# Redesigning a minibinder for the thioester hydrolase YbgC

The target was acyl-CoA thioester hydrolase YbgC from Salinivirgaceae.

Target sequence: MYSHATQIKVRYGETDKMGVVYHSHYIEYYEVARTECMRSLGFTYRAMEESGIILPVTKVESKYKDSLYYDDDIQVKATIQEMPGVKIKFYYDVIKDEKVVNEGFTELVFYDVNKKRPCKPPQLLLDSLKPYFSKN

Starting minibinder: DESYLDVELDFTEDGLVLKMKLGKHRSAVLRYPRDARIAVEYARPYGENSTRRERVPKSGALPDLLRRERHAALRVLQ

Predicted starting complex, target first:
Amino acid sequence: MYSHATQIKVRYGETDKMGVVYHSHYIEYYEVARTECMRSLGFTYRAMEESGIILPVTKVESKYKDSLYYDDDIQVKATIQEMPGVKIKFYYDVIKDEKVVNEGFTELVFYDVNKKRPCKPPQLLLDSLKPYFSKN
Amino acid sequence: DESYLDVELDFTEDGLVLKMKLGKHRSAVLRYPRDARIAVEYARPYGENSTRRERVPKSGALPDLLRRERHAALRVLQ
């Protein structure tokens, strides 16, 4: 499997009147971590979109364990546990002070904008991931 | 119907699970601890180990907490 951890500082605008991060912002933290995870494999959303492939989210899951507050330093670890097909699945740990405060999941679909249908991942992405999904 | 969003609430000993279908191919599952405000104020009165379905109007009066969670889920799925 492949993992990438992204450092994020919680901003004031992400919190409510009580200084607690709105739950929807955790899903935005997933997007940041997913984007950086793909970048660490040599792939950007921008380049992929320019080639006619987009990656829409079809499912999101979030499990809220503890709150986050303004100015917290967090790490968001995105993990790919399964070799992608038409669908790619990401698992997220949102970590503050070595404690997992939120667990996330997103399922995305590789979609060919020109043909208007799901498609396979770029072969270069599969090749980049292959070493992390060894046999046995 | 366009005017409503079906919401399934499953309140267990582990907490509240809020399930939403947000279109033909889009869904969200949000899992809250037992002491979360939405679990205490909206789900707990119906008892543990209960599952219920609610129709939440896209523009209408329902408990503020449930309506807020619906808006948040819609925003993140575009």
């Amino acid at each position: 499997m492949y993992s990438h951890a992204t450092q994020i500082k919680v901003r004031y605008g992400e919190t409510d009147k009580m200084g607690v991060v709105y739950h929807s912002h955790y899903i935005e933290y997933y997007e940041v971590a997913r984007t950086e995870c793909m970048r660490s494999l040599g792939f950007t959303y921008r380049a992929m979109e320019e080639s006619g492939i987009i990656l829409p989210v079809t499912k999101v899951e979030s499990k809220y364990k503890d709150s986050l507050y303004y100015d917290d330093d967090i790490q968001v670890k995105a993990t790919i546990q399964e070799m992608p097909g038409v669908k790619i699945k990401f698992y997220y740990d949102v970590i503050k002070d070595e404690k997992v405060v939120n667990e996330g999941f997103t399922e995305l679909v590789f979609y060919d904008v020109n043909k208007k249908r799901p498609c396979k991942p770029p072969q270069l992405l599969l090749d980049s991931l292959k070493p992390y999904f060894s046999k046995n | 119907d366009e005017s409503y969003l079906d919401v399934e609430l499953d309140f267990t000993e582990d907490g509240l699970v809020l399930k939403m279908k947000l279109g033909k191919h889009r869904s969200a599952v949000l899992r809250y601890p037992r002491d979360a405000r939405i679990a205490v104020e909206y789900a707990r009165p119906y008892g543990e180990n209960s599952t219920r379905r609610e129709r939440v109007p896209k523009s209408g009066a329902l408990p503020d907490l449930l309506r807020r969670e619906r808006h948040a889920a819609l925003r993140v799925l575009q």

All structures and binding outcomes here came from computer prediction, not from laboratory measurement.

## Trial 1: V40R/A61N/L77F

Together, V40R/A61N/L77F gave a better predicted binder and became the best design so far. Binder positions 40 and 61 had no lasting target contact before or after. In the binder's second helix, L77 had rested against the target's V57 and V60, whereas F77 only grazed V57. These contacts did not explain the gain, and no single change could take the credit.

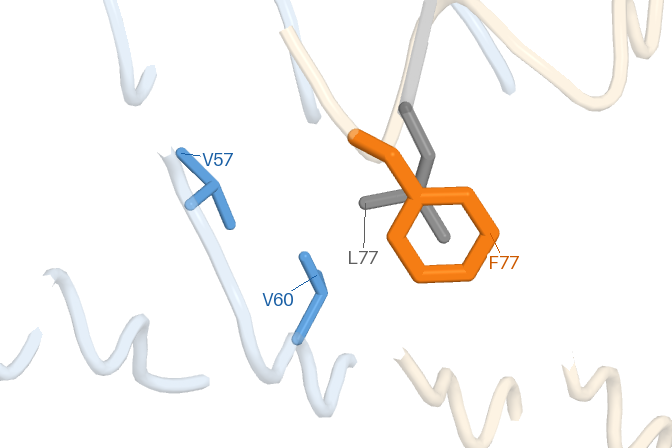
L77F near target V57 and V60, with the old side chain gray, the new one orange and target residues blue. Dashes in these pictures mark polar contacts in a single prediction; the text follows the consensus of the predictions, so the two can differ.

## Trial 2: A28M

A28M ranked better and was carried forward. On the binder's third strand, alanine had hardly reached the target's V60, but methionine lay against it, probably burying more hydrophobic surface. Binder R31 also regained a salt bridge to target E61, and binder R68 and F77 gained a hydrogen bond to target Y22 and contact with T58, respectively. Binder V76 left target I27.

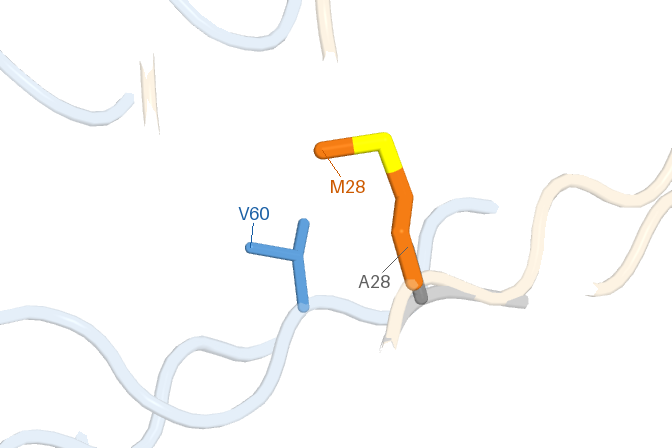
A28M beside target V60.

## Trial 3: L66F

L66F was expected to enhance affinity, and it joined the best design so far. Neither side chain at this binder loop position held a contact with the target, so any benefit was presumably indirect.

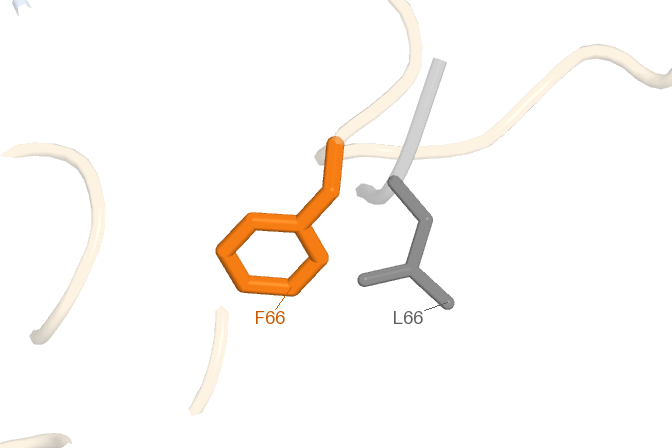
L66F, with no target residue near enough to draw.

## Trial 4: E69K

E69K made a far poorer predicted binder and was dropped. Glutamate, in the binder's second helix, had sat against the target's S24. Lysine instead met target Y22 and H25 and hydrogen-bonded to the backbone of G13. Despite those new contacts, the reversed charge may have disturbed how the helix settled.

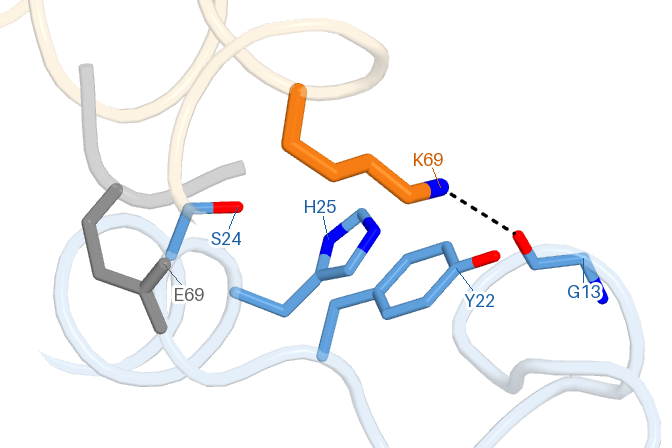
E69K with target G13, Y22, S24 and H25, the old binder overlaid on the new pose.

## Trial 5: E69S

E69S ranked worse and was not kept. The short serine lost the contact with target S24 and found no replacement. Taken with the lysine result, this suggested that losing glutamate was costly and introducing a positive charge costlier still.

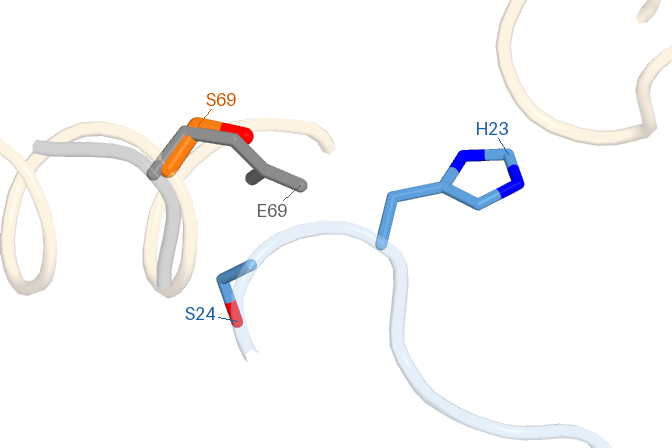
E69S near target H23 and S24.

## Trial 6: M28Q

By the score, M28Q was far inferior, so methionine stayed. In the best design so far, M28 touched both I27 and V60 of the target. Glutamine kept only V60, and its polar amide was probably ill suited to this greasy patch. Binder F77 also came away from target V57 and T58, while binder E69 replaced R68 in hydrogen-bonding to target Y22.

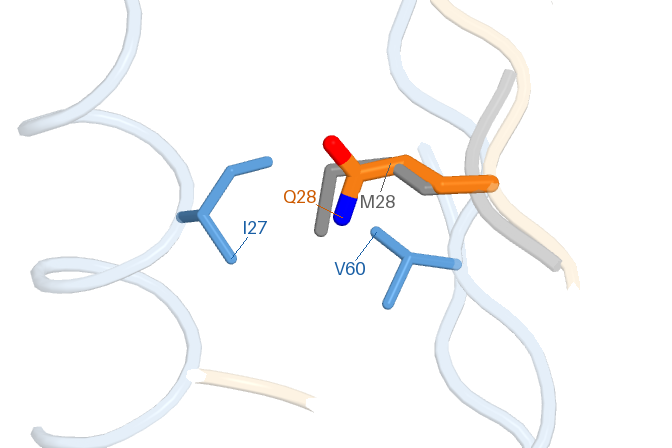
M28Q beside target I27 and V60.

## Trial 7: R31P

R31P ranked far worse and was discarded. Binder R31 had formed backbone hydrogen bonds with target S62 and Y64, a salt bridge with E61 and a contact with K63. With proline, the binder could not be placed reliably. Proline lacks a backbone NH and distorts strands, so it likely broke the pairing between the two proteins.

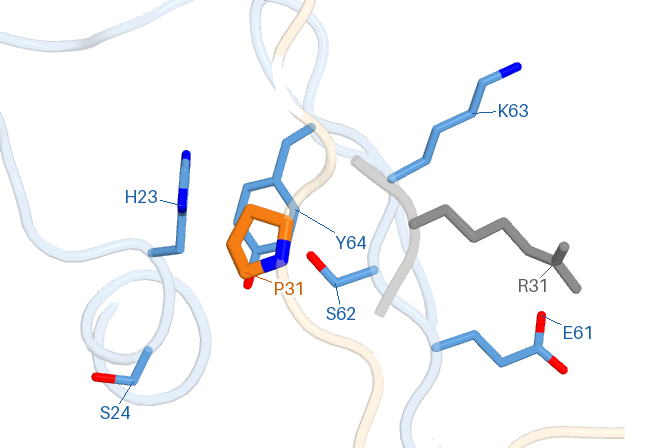
R31P overlaid on the earlier pose, with target H23, S24 and E61 through Y64.

## Trial 8: M28L/R68Q/E69R

M28L/R68Q/E69R was expected to reduce affinity sharply and was set aside. Binder L28 kept target V60 but lost I27, Q68 touched target Y22 without the hydrogen bond, and R69 merely brushed target H23 instead of resting on S24. Binder F77 lost target V57 and T58, while V76 gained V60. The charge reversal echoed E69K, but the blame could not be divided.

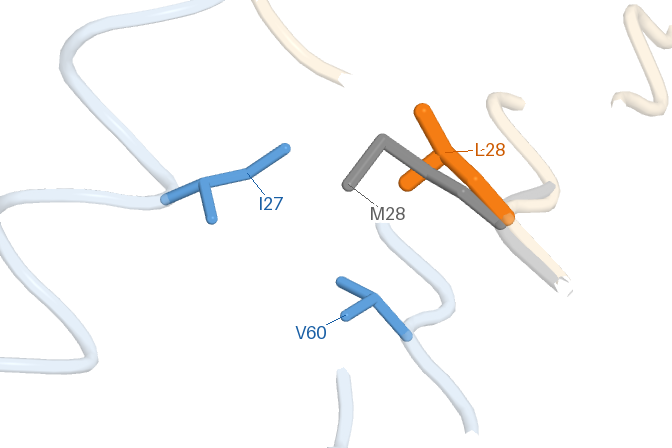
M28L beside target I27 and V60.

## Trial 9: S27L

S27L ranked about the same, and serine was retained. Both residues, on the binder's third strand, made backbone hydrogen bonds to target T58 and V60. Leucine added contact with target K59 to no evident benefit, suggesting that the backbone did the work here.

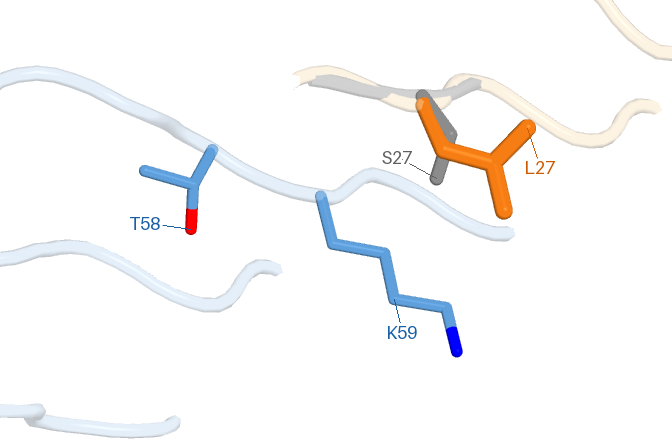
S27L near target T58 and K59.

## Trial 10: R31Q/V76E/F77Y

A far poorer predicted binder resulted from R31Q/V76E/F77Y, and none of the changes was kept. Binder Q31 preserved the strand pairing but lost the salt bridge to target E61, while Y77 kept phenylalanine's contacts. Binder E76 still touched target V57 and formed a salt bridge with R34, but lay close to the target's negative E31. That repulsion was one plausible, unisolated cause.

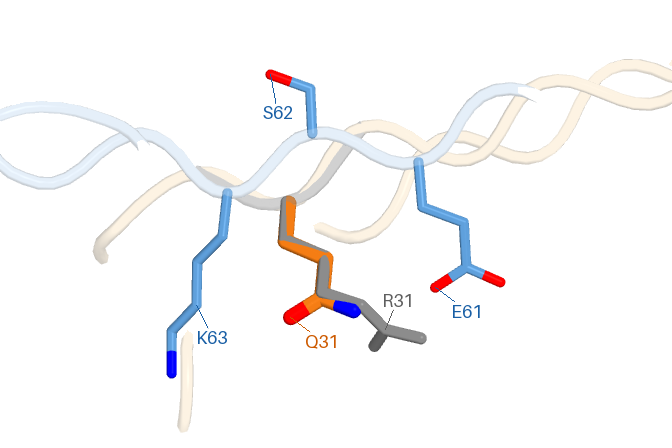
R31Q with target E61, S62 and K63.

## Trial 11: V29I

V29I left predicted affinity essentially unchanged and was not adopted. Like valine, isoleucine hydrogen-bonded through its backbone to target V60 and S62 and leaned on E61. Both are branched residues that suit strands, and the extra carbon apparently added little.

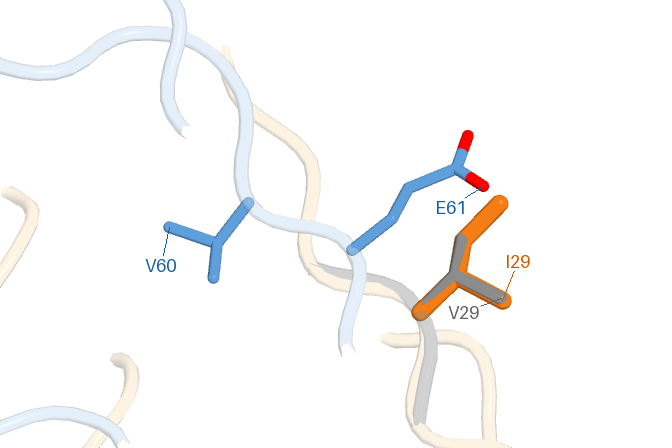
V29I beside target V60 and E61.

## Trial 12: V76T

V76T was about level by the score, so valine remained. Threonine has nearly the same shape and kept the contact with target V57. This spot on the binder's second helix seemed to tolerate a small, uncharged polar group.

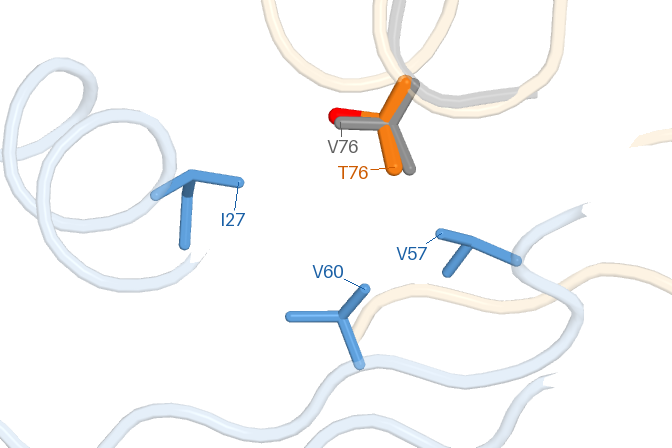
V76T near target I27, V57 and V60.

## Trial 13: R68L

R68L was expected to reduce affinity and was rejected. Leucine still lay against target Y22 but could not supply arginine's hydrogen bond. The polar tip of this binder side chain therefore appeared to matter.

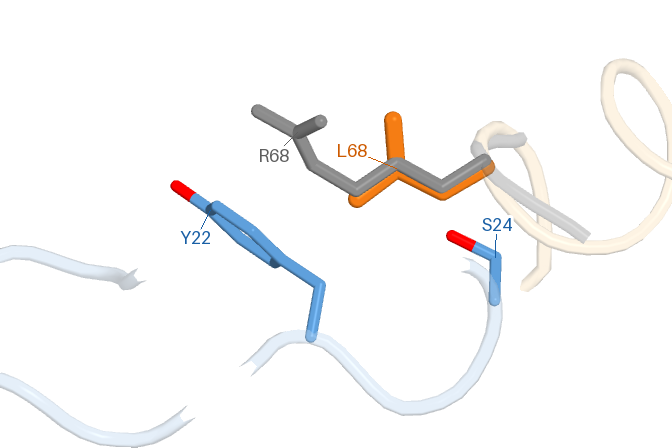
R68L near target Y22 and S24.

## Trial 14: L9V/V29T/Y42F

The combination L9V/V29T/Y42F ranked about the same and was not carried forward. Binder positions 9 and 42 had no persistent target contact in either form. Binder T29, another strand-friendly residue, preserved the backbone bonds to target V60 and S62 and the contact with E61.

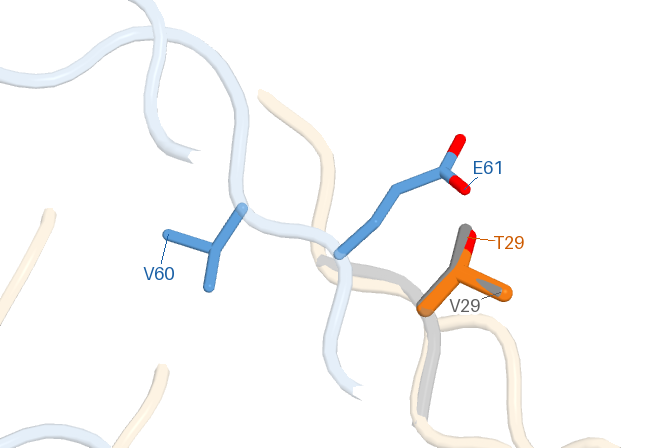
V29T beside target V60 and E61.

## Trial 15: F77L

F77L was a comparable predicted binder, and phenylalanine stayed. Where the ring had rested on target V57 and T58, leucine only skimmed V57 through V60, while binder V76 picked up target I27. This reversal suggested that phenylalanine was not essential to the first trial's gain.

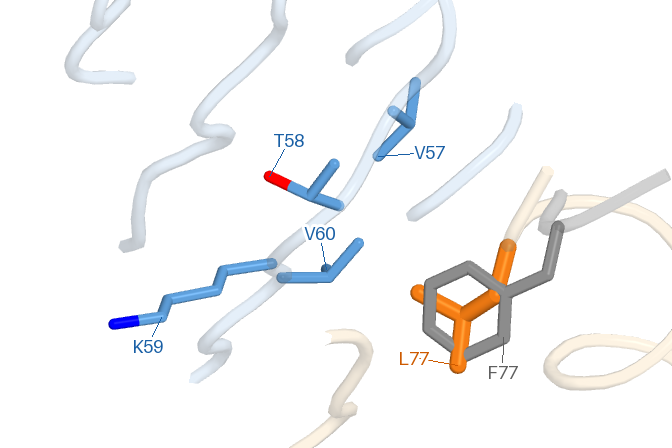
F77L near target V57, T58, K59 and V60.

## Trial 16: M28Y

M28Y was inferior by the score and was dropped. Tyrosine reached both target I27 and V60, yet binder F77 lost its hold on target V57 and T58. The rigid ring may have covered the patch at the expense of the nearby helix's fit.

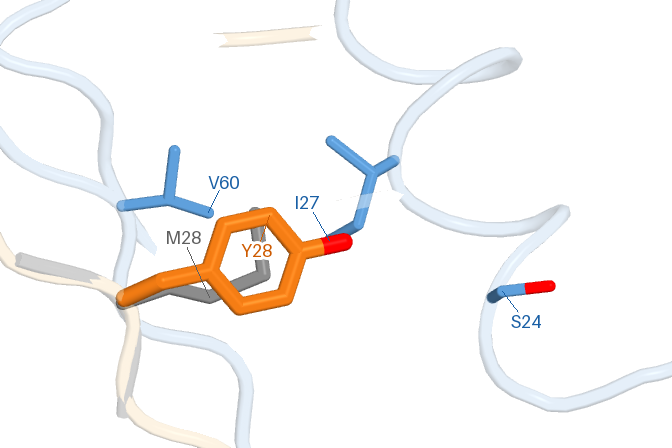
M28Y with target S24, I27 and V60.

## Trial 17: M28A/V29S/F77L

M28A/V29S/F77L ranked far worse and was discarded. Binder A28 lost target I27 and scarcely reached V60, while S29 and L77 kept their predecessors' contacts. Binder A72 and V76 gained target S24 and I27, respectively, but binder R31 lost its salt bridge. Given trial 2, removing methionine was a likely contributor.

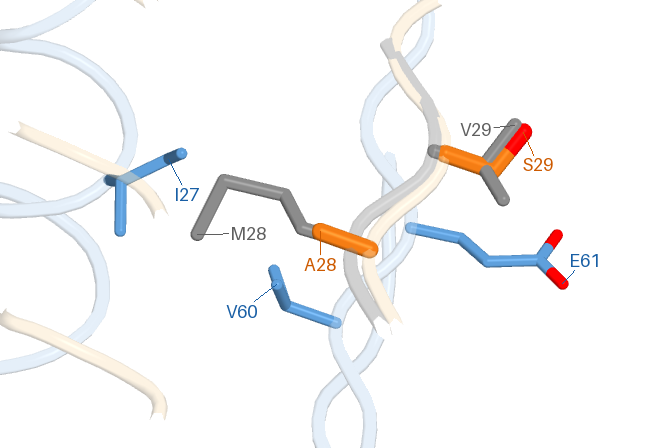
V29S and M28A with target I27, V60 and E61.

## Trial 18: P33V

P33V was expected to reduce affinity greatly, so proline stayed. Just past the binder's third strand, proline had nestled against target Y64. Valine instead made a backbone hydrogen bond to Y64 and touched K65. Binder R68 lost its hydrogen bond to target Y22, and F77 left target V57. Proline's ring may have both covered the tyrosine and steadied the loop.

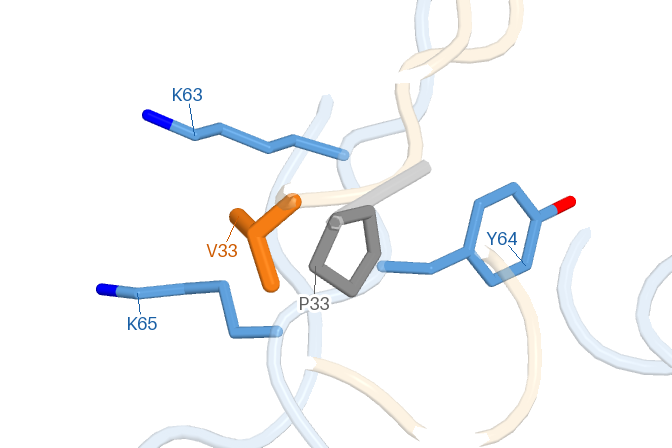
P33V near target K63, Y64 and K65.

## Trial 19: V29S

On its own, V29S ranked about the same and was not adopted. Serine kept valine's backbone bonds and contact with target E61, although binder R31 lost its salt bridge to that residue. The bridge thus seemed dispensable. With V29S and F77L each neutral alone, M28A became the likeliest cause of the drop in trial 17, though a combined effect remained possible.

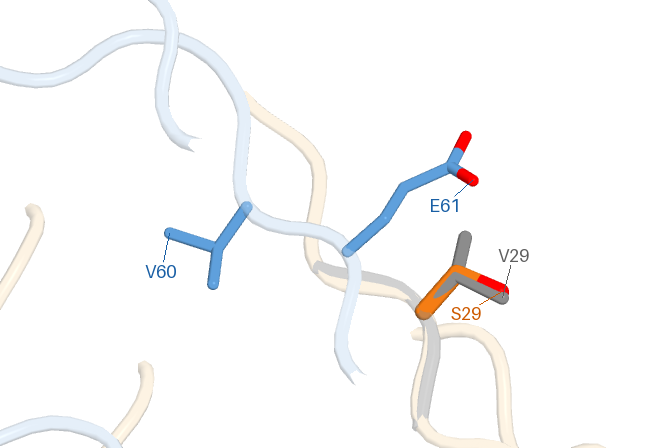
V29S beside target V60 and E61.

## The final design

The best design overall came from trial 3 and carried A28M/V40R/A61N/L66F/L77F. It was a far better predicted binder than the start, with a confidently modelled interface.

Final sequence: DESYLDVELDFTEDGLVLKMKLGKHRSMVLRYPRDARIAREYARPYGENSTRRERVPKSGNLPDLFRRERHAALRVFQ

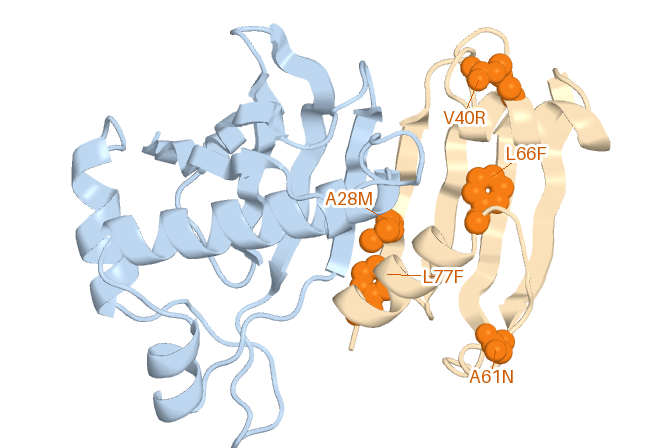
The final complex, with the target pale blue, the binder pale orange and side chains that differ from the start as orange spheres.

## What this target wants from a binder

The predictions favored a strand that paired through binder positions 27, 29 and 31 with target T58, V60, S62 and Y64. Side chains mattered little at 27 and 29, but proline at 31 should be avoided. Position 28 favored flexible, hydrophobic methionine against target I27 and V60 over alanine, glutamine or tyrosine. Binder L30, Y32 and P33 gathered on target Y64, and proline was strongly preferred to valine at 33.

In the binder's second helix, the predictions favored hydrogen-bonding arginine at 68 against target Y22, and glutamate at 69 beside target S24, where positive charge fared especially badly. Near target V57, valine or threonine served at 76 and phenylalanine or leucine at 77. A negative charge at 76, close to target E31, remained suspect. Away from the interface, phenylalanine was favored over leucine at binder position 66, for reasons the contacts did not reveal.